# Designing a minibinder against an XRE family transcriptional regulator

The target is an XRE family transcriptional regulator from Bacteroidota: MTDKSYIDWHQMSDKALGEVIGNFINHHRLQQNLSQEEVSSRASISRSTLSLLEKGEKVNVGTLIQVLRVLNLLYVFDMFKVEQQISPIAALKAASKQRQKASPSKNIEQKKDDLGW

Starting minibinder: SNEELERDKREFYEWLQEAMKNGEGSVSLAEVMRRAGRIAKKHDLSGEEAIELALGAILKASQ

All structures and binding changes here are computed predictions, not measurements.

## Ala30 to His, Met33 to Ile, Gly47 to Tyr, Gln63 to Glu

Binder Ala30 rests on target Asp14, and Met33 on target Trp9, Leu17, Val20 and Ile21. Gly47 shares a backbone hydrogen bond with target Asp3, while Gln63 has no regular partner. Are these substitutions an upgrade?

No, a large predicted downgrade, with no reliable binding geometry. Branched isoleucine may fit the hydrophobic patch worse than flexible methionine, though any of the substitutions could be responsible.

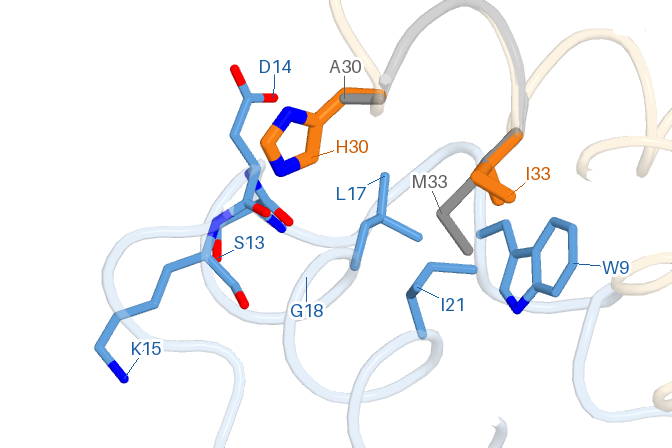
Binder Met33 to Ile and Ala30 to His, old side chains gray and new orange, with target residues including Trp9, Asp14 and Leu17 in blue. Here and below, any dashes link polar atoms that lie close in one sampled model; the text counts only contacts that most of the models share.

## Glu48 to Lys, Glu52 to Asp

Both binder glutamates lie against target Phe24, and Glu48 hydrogen-bonds to target His28. What's the binding verdict on replacing them?

Unfavorable: much weaker predicted binding. The variant cannot be placed with confidence; reversing one charge and shortening the other side chain may disturb the fit.

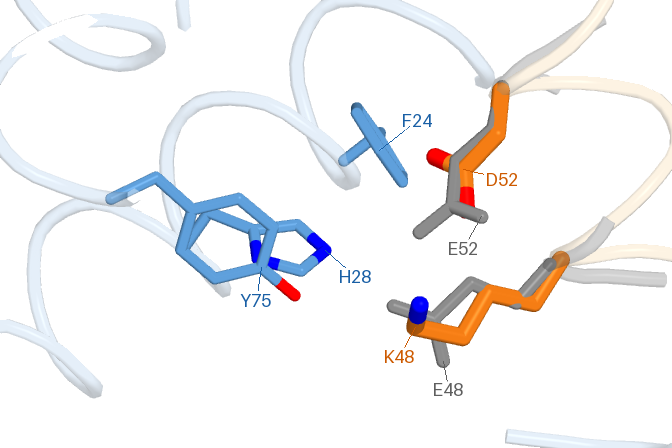
Binder Glu48 to Lys and Glu52 to Asp, with target Phe24, His28 and Tyr75.

## Gly47 to His, Leu55 to Tyr

Binder Gly47 bonds to target Asp3, and Leu55 nestles among target Ile21, Phe24 and Leu68. Say we introduce both rings: gain, loss, or no real change?

A large predicted loss, leaving the docking uncertain. Tyrosine may be too bulky and polar for leucine's hydrophobic site.

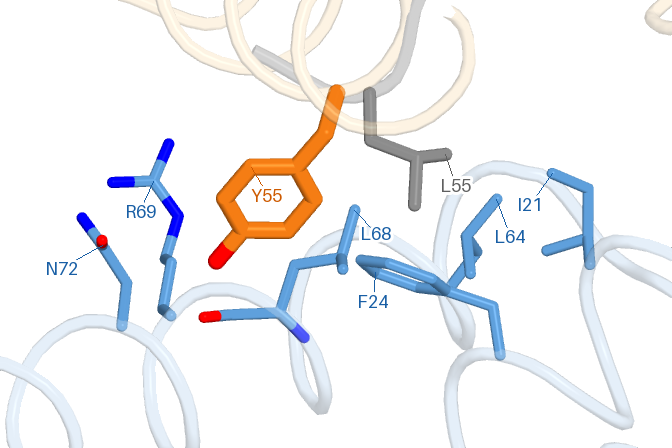
Binder Leu55 to Tyr, with target Ile21, Phe24 and Leu68.

## Glu6 to Arg, Gly25 to Asp

Neither Glu6, in the binder's first helix, nor Gly25, in the following loop, consistently touches the target. Could these substitutions weaken the interaction?

Unlikely; they are predicted to strengthen it, and this variant becomes the current lead. Asp25 meets target Asn60, a plausible source of the gain, although Arg6 could contribute through charge without direct contact. Meanwhile, binder Gly47, Glu48 and Glu52 lose their respective contacts with target Asp3, His28 and Phe24.

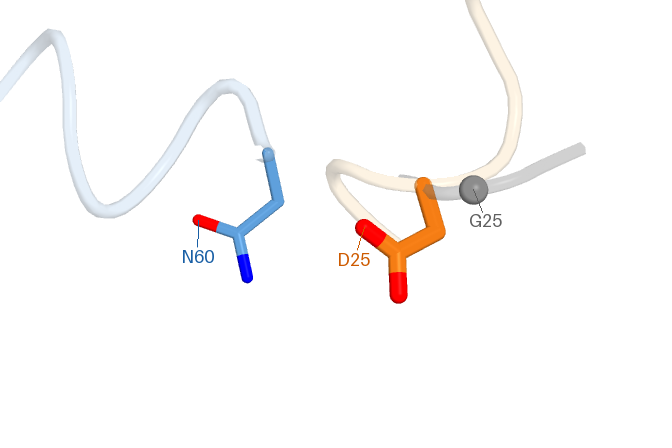
Binder Gly25 to Asp, with target Asn60.

## Met33 to Gln, Glu52 to Leu

Binder Met33 covers the patch around target Leu17, and Glu52 now leans on target Tyr75 and Val76. Is this pair an upgrade?

No, a steep predicted downgrade, without a dependable pose. Burying glutamine's polar amide among hydrophobic residues is probably costly, and losing Glu52 may also matter.

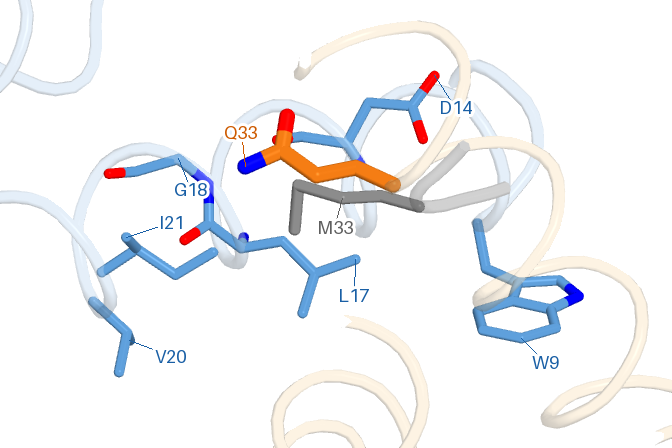
Binder Met33 to Gln, with target Trp9, Leu17, Val20 and Ile21.

## Glu24 to Arg, Ala30 to Leu

Binder Glu24 touches target Gly62 and Ile65, while Ala30 adjoins target Asp14. What's the verdict on these substitutions?

Unfavorable: modelled binding is far weaker, and no clear arrangement emerges. Leucine may crowd the target's aspartate, or arginine may suit the loop poorly.

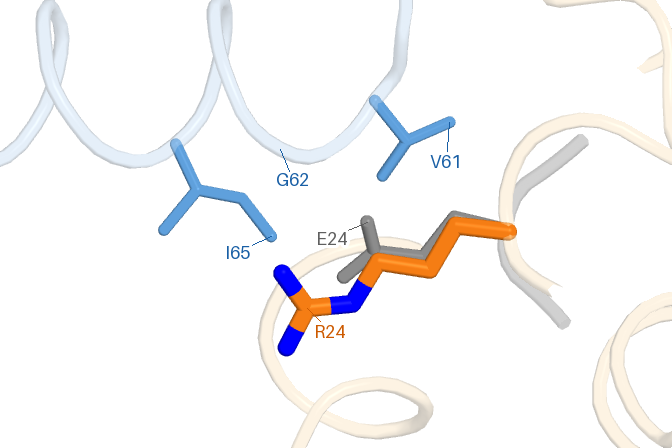
Binder Glu24 to Arg, with target Val61, Gly62 and Ile65.

## Glu24 to Pro, Ser46 to Thr

Binder Glu24 sits against target Gly62 and Ile65, and Ser46 grazes target Tyr6. Say we change both loop residues: gain, loss, or neither?

A predicted gain, carried forward as the current lead. Pro24 keeps those partners and adds target Val61, which binder Ile58 also reaches. Thr46 only brushes target Ile7, and binder Ala40 and Lys41 stop packing against target Tyr6. Proline may stiffen the loop and suit its nonpolar neighbors, though its effect is not isolated.

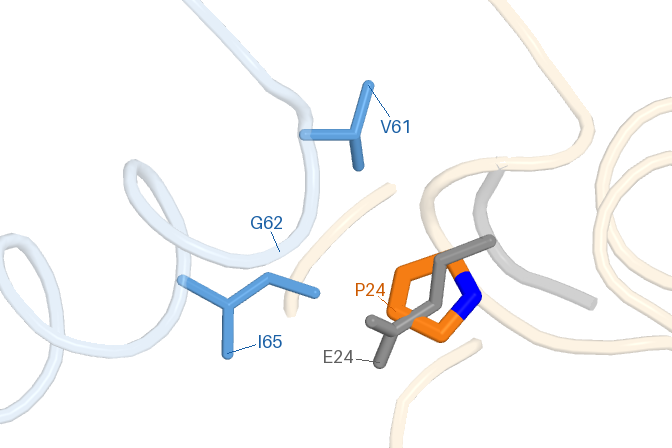
Binder Glu24 to Pro, with target Val61, Gly62 and Ile65.

## Arg6 to Gln, Gly47 to Ser

Binder Arg6 just reaches target Glu83, and Gly47 skims target Tyr6, Ile7 and Trp9. Could replacing them weaken the interaction?

Unlikely; predicted binding stays similar, and the current lead stands. Gln6 has no lasting contact, Ser47 grazes target Tyr6, and binder Leu55 picks up target Leu64. The light contacts given up probably count for little.

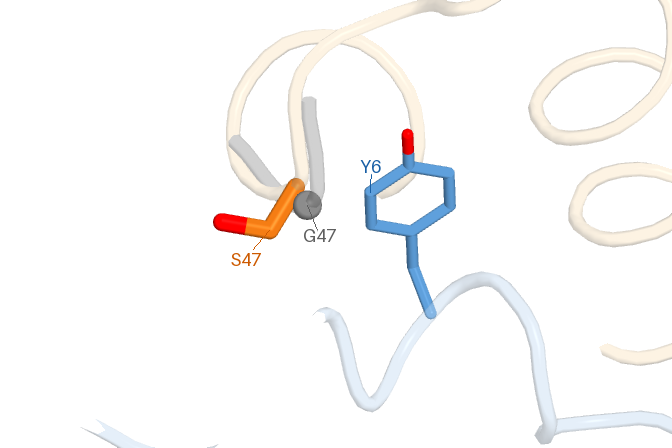
Binder Gly47 to Ser, with target Tyr6.

## Arg34 to Trp, Gly47 to Lys, Glu52 to Asp, Leu55 to Pro

Binder Arg34 forms a salt bridge with target Asp14, bonds to the target's Met12 backbone, and touches its His10 and Leu17. Binder Leu55 fills its hydrophobic site, Gly47 makes glancing contacts, and Glu52 now has no steady partner. Is this set an upgrade?

No, a severe predicted downgrade, with no trustworthy placement. Tryptophan cannot form the salt bridge, and proline likely disrupts the binder's third helix.

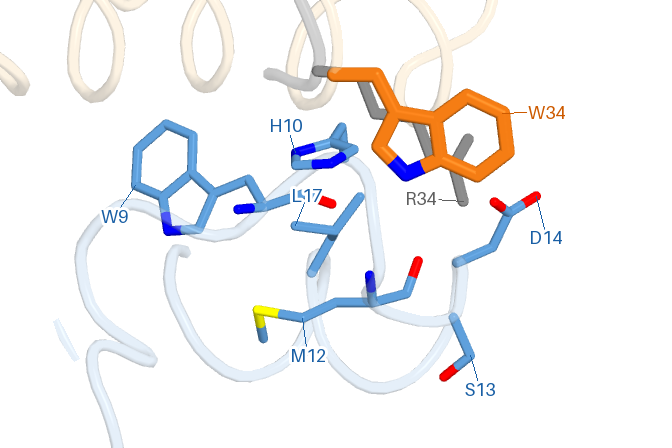
Binder Arg34 to Trp, with target Met12, Asp14 and Leu17.

## Ala30 to Glu, Lys41 to Tyr

Binder Ala30 faces target Asp14, and Lys41 forms a salt bridge with target Asp8. What's the binding verdict here?

Unfavorable: far weaker in the prediction, with the pose unresolved. Adding a negative charge and removing a positive one probably suits this acidic stretch badly.

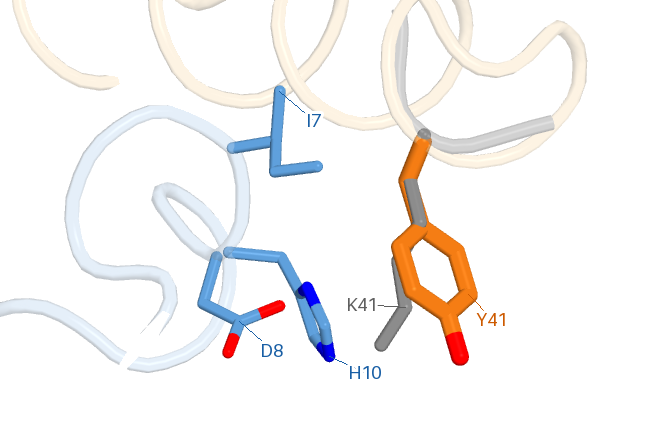
Binder Lys41 to Tyr, with target Ile7, Asp8 and His10.

## Ser28 to Val, Leu29 to Ile, Gly37 to Gln, Glu52 to Ala

Binder Leu29 presses against target Ile21, Val59 and Leu64. Ser28 brushes target Val61, Gly37 skims target Ile7 and Trp9, and Glu52 remains unpartnered. Say we replace all four: gain, loss, or no real change?

A heavy predicted loss, with no settled binding mode. Isoleucine's different branching or glutamine's added bulk might spoil the fit.

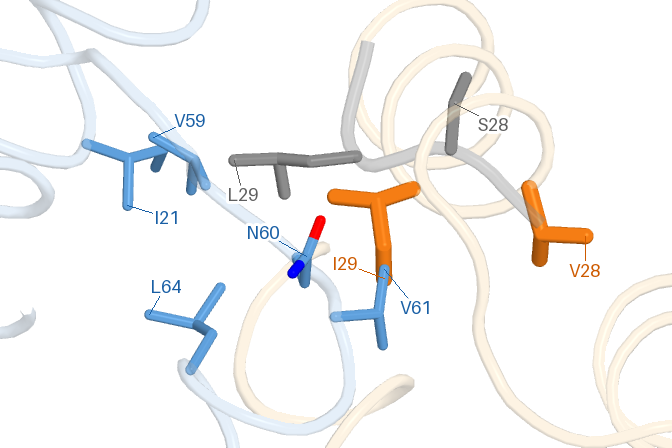
Binder Leu29 to Ile and Ser28 to Val, with target Ile21, Val59, Val61 and Leu64.

## Ala30 to Asp, Glu52 to Ile

Binder Ala30 touches target Asp14, while Glu52 makes no consistent contact. Could this pair weaken the interaction?

Yes, it is predicted to weaken it greatly, and the docking becomes unreliable. The aspartates may repel, but histidine and leucine at binder position 30 also accompany losses, suggesting limited room as well. Replacing Glu52 could share the blame.

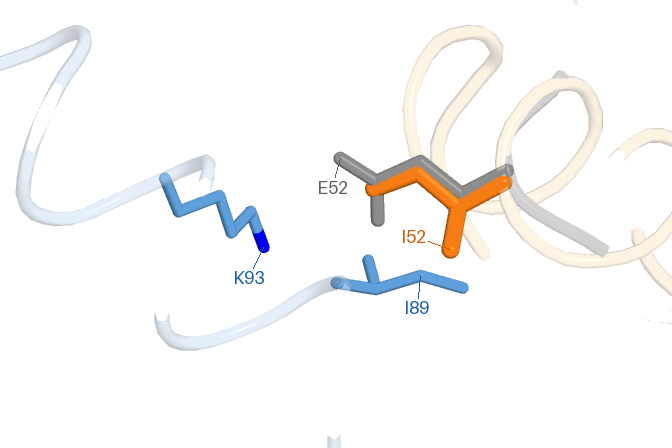
Binder Glu52 to Ile, with target Ile89 and Lys93.

## Arg6 to Ile, Gly56 to Asn

Binder Arg6 grazes target Glu83, and Gly56 has no regular partner. Are these substitutions an upgrade?

No, a large predicted downgrade. The binder shifts, bringing Asn56 against target Phe77 and Leu59 against target Leu74, while Ile6 finds no steady partner. A polar amide may sit poorly on this hydrophobic surface.

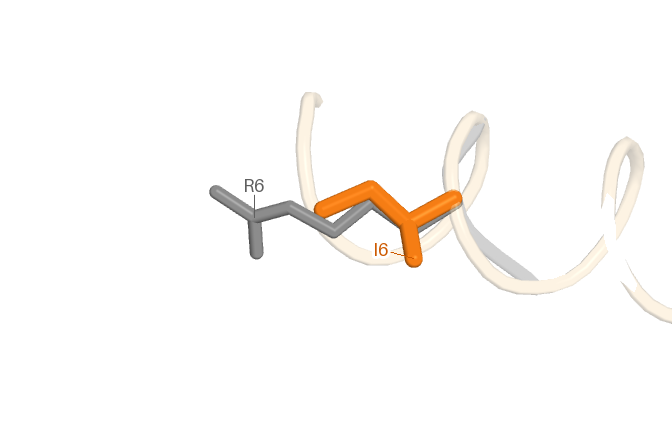
Binder Arg6 to Ile, with no target residue near enough to draw.

## Gly56 to Ala, Ser62 to Ala

Binder Gly56 lacks a stable contact, while Ser62 touches target Ile65 and hydrogen-bonds to target Arg69. What's the verdict on two alanines?

Indifferent: no real predicted change, so the current lead stays. Ala56 meets target Trp117. Ala62 retains target Ile65 and bonds to target Arg69 through its own backbone, which may make serine's hydroxyl dispensable.

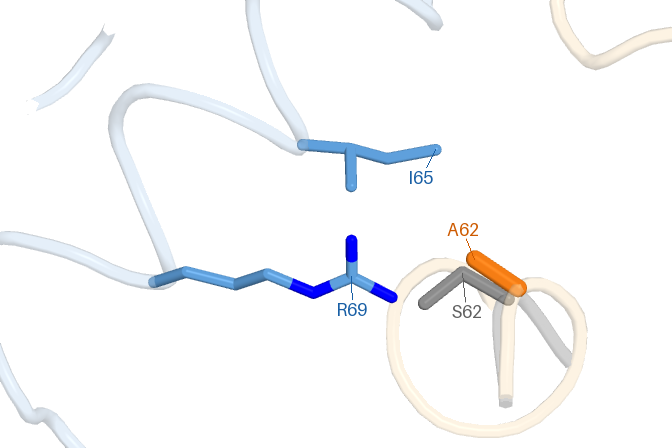
Binder Ser62 to Ala, with target Ile65 and Arg69.

## Tyr13 to Leu, Gly47 to Glu, Gly56 to Ala, Lys60 to Leu

Binder Tyr13 and Gly56 have no lasting contacts, Gly47 skims target Tyr6, Ile7 and Trp9, and Lys60 brushes target Phe80. Say we make these substitutions: gain, loss, or neither?

A predicted gain, and this variant becomes the current lead. Leu13, Ala56 and Leu60 gather around target Phe80; the latter two also touch target Phe77, and Ala56 reaches target Val76. Glu47 lies against target Ile7 and Trp9, hydrogen-bonding to the tryptophan.

Elsewhere, binder Lys9 and Leu53 gain target Met79, and Glu52 bonds to target Tyr75, while binder Leu55 and Ile58 release target Ile21 and Val61, respectively. Burying the aromatic patch probably helps, but no substitution can be credited alone.

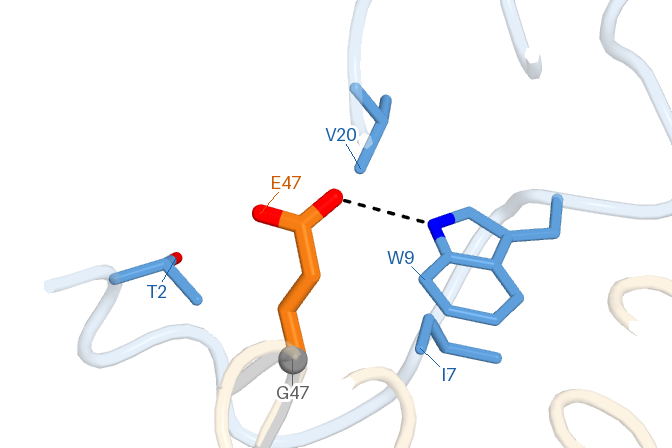
Binder Gly47 to Glu, with target Ile7, Trp9 and Val20.

## Ala50 to Leu, Leu60 to Phe

Binder Ala50 rests on target Trp9, and Leu60 on target Phe77 and Phe80. Could enlarging both weaken the interaction?

Yes, predicted binding drops sharply. Leu50 keeps target Trp9, but the binder shifts and Phe60 has no steady contact. Binder Lys9 loses target Met79, and Asp25 loses target Asn60 and Val61. New contacts with target Phe77 and Leu74 do not compensate; the added bulk likely displaces the binder.

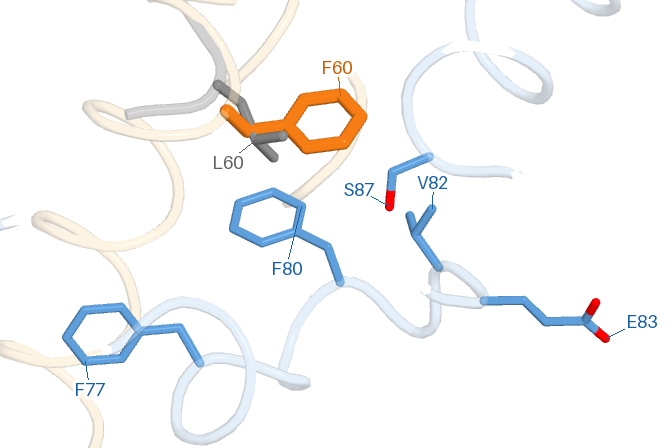
Binder Leu60 to Phe, with target Phe77, Phe80 and Val82.

## Arg10 to Tyr, Ala36 to Leu, Asp44 to Glu, Ser62 to Ile

Binder Arg10 has no regular partner, Ala36 grazes target Trp9, and Asp44 brushes target Ser5. Ser62 engages target Ile65 and Arg69. Is this set an upgrade?

No, a large predicted downgrade. Ile62 only skims target Ile65 and lacks the bond to target Arg69; the other new residues make no consistent contact. Binder Leu55 and Leu59 gain packing, but Lys9, Pro24 and Asp25 each lose an interaction. Since alanine appears tolerated at position 62, isoleucine's bulk is one possible cause.

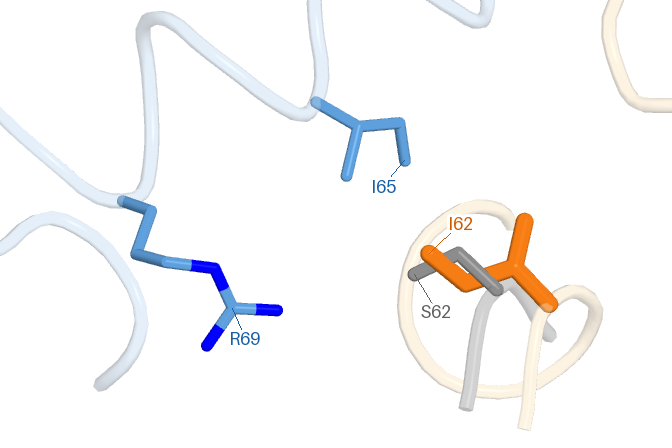
Binder Ser62 to Ile, with target Ile65 and Arg69.

## What the predictions favor

The best design carries Glu6 to Arg, Tyr13 to Leu, Glu24 to Pro, Gly25 to Asp, Ser46 to Thr, Gly47 to Glu, Gly56 to Ala and Lys60 to Leu. It is predicted to bind far better than the start, through a confidently modelled interface.

Final sequence: SNEELRRDKREFLEWLQEAMKNGPDSVSLAEVMRRAGRIAKKHDLTEEEAIELALAAILLASQ

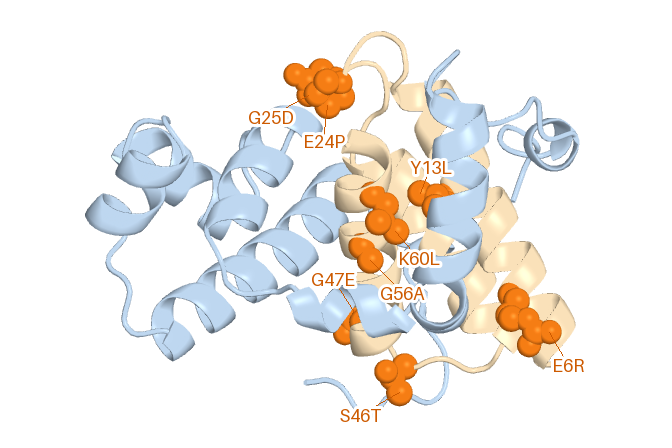
The final complex, with the target pale blue, the binder pale orange and substituted side chains as orange spheres.

The predictions favor a hydrophobic center, with binder Leu29, Met33, Ile51 and Leu55 covering the surface around target Trp9, Ile21, Phe24 and Leu68. Binder Leu13, Leu53, Leu59, Leu60 and a small Ala56 extend it over target Phe77 and Phe80.

Around this center, they favor binder Pro24 and Asp25 beside target Val61 and Gly62, and binder Arg34 paired with target Asp14. Binder Glu47, Glu52 and Ser62 supply hydrogen bonds to target Trp9, Tyr75 and Arg69, respectively.

Because every variant combines substitutions, the cautions are inferences. In the binder, avoid enlarging Ala30, Ala50, Leu60 or Ser62, putting polar groups at positions 33, 55 or 56, replacing Glu52, introducing proline into the third helix, or placing negative charge beside target Asp14.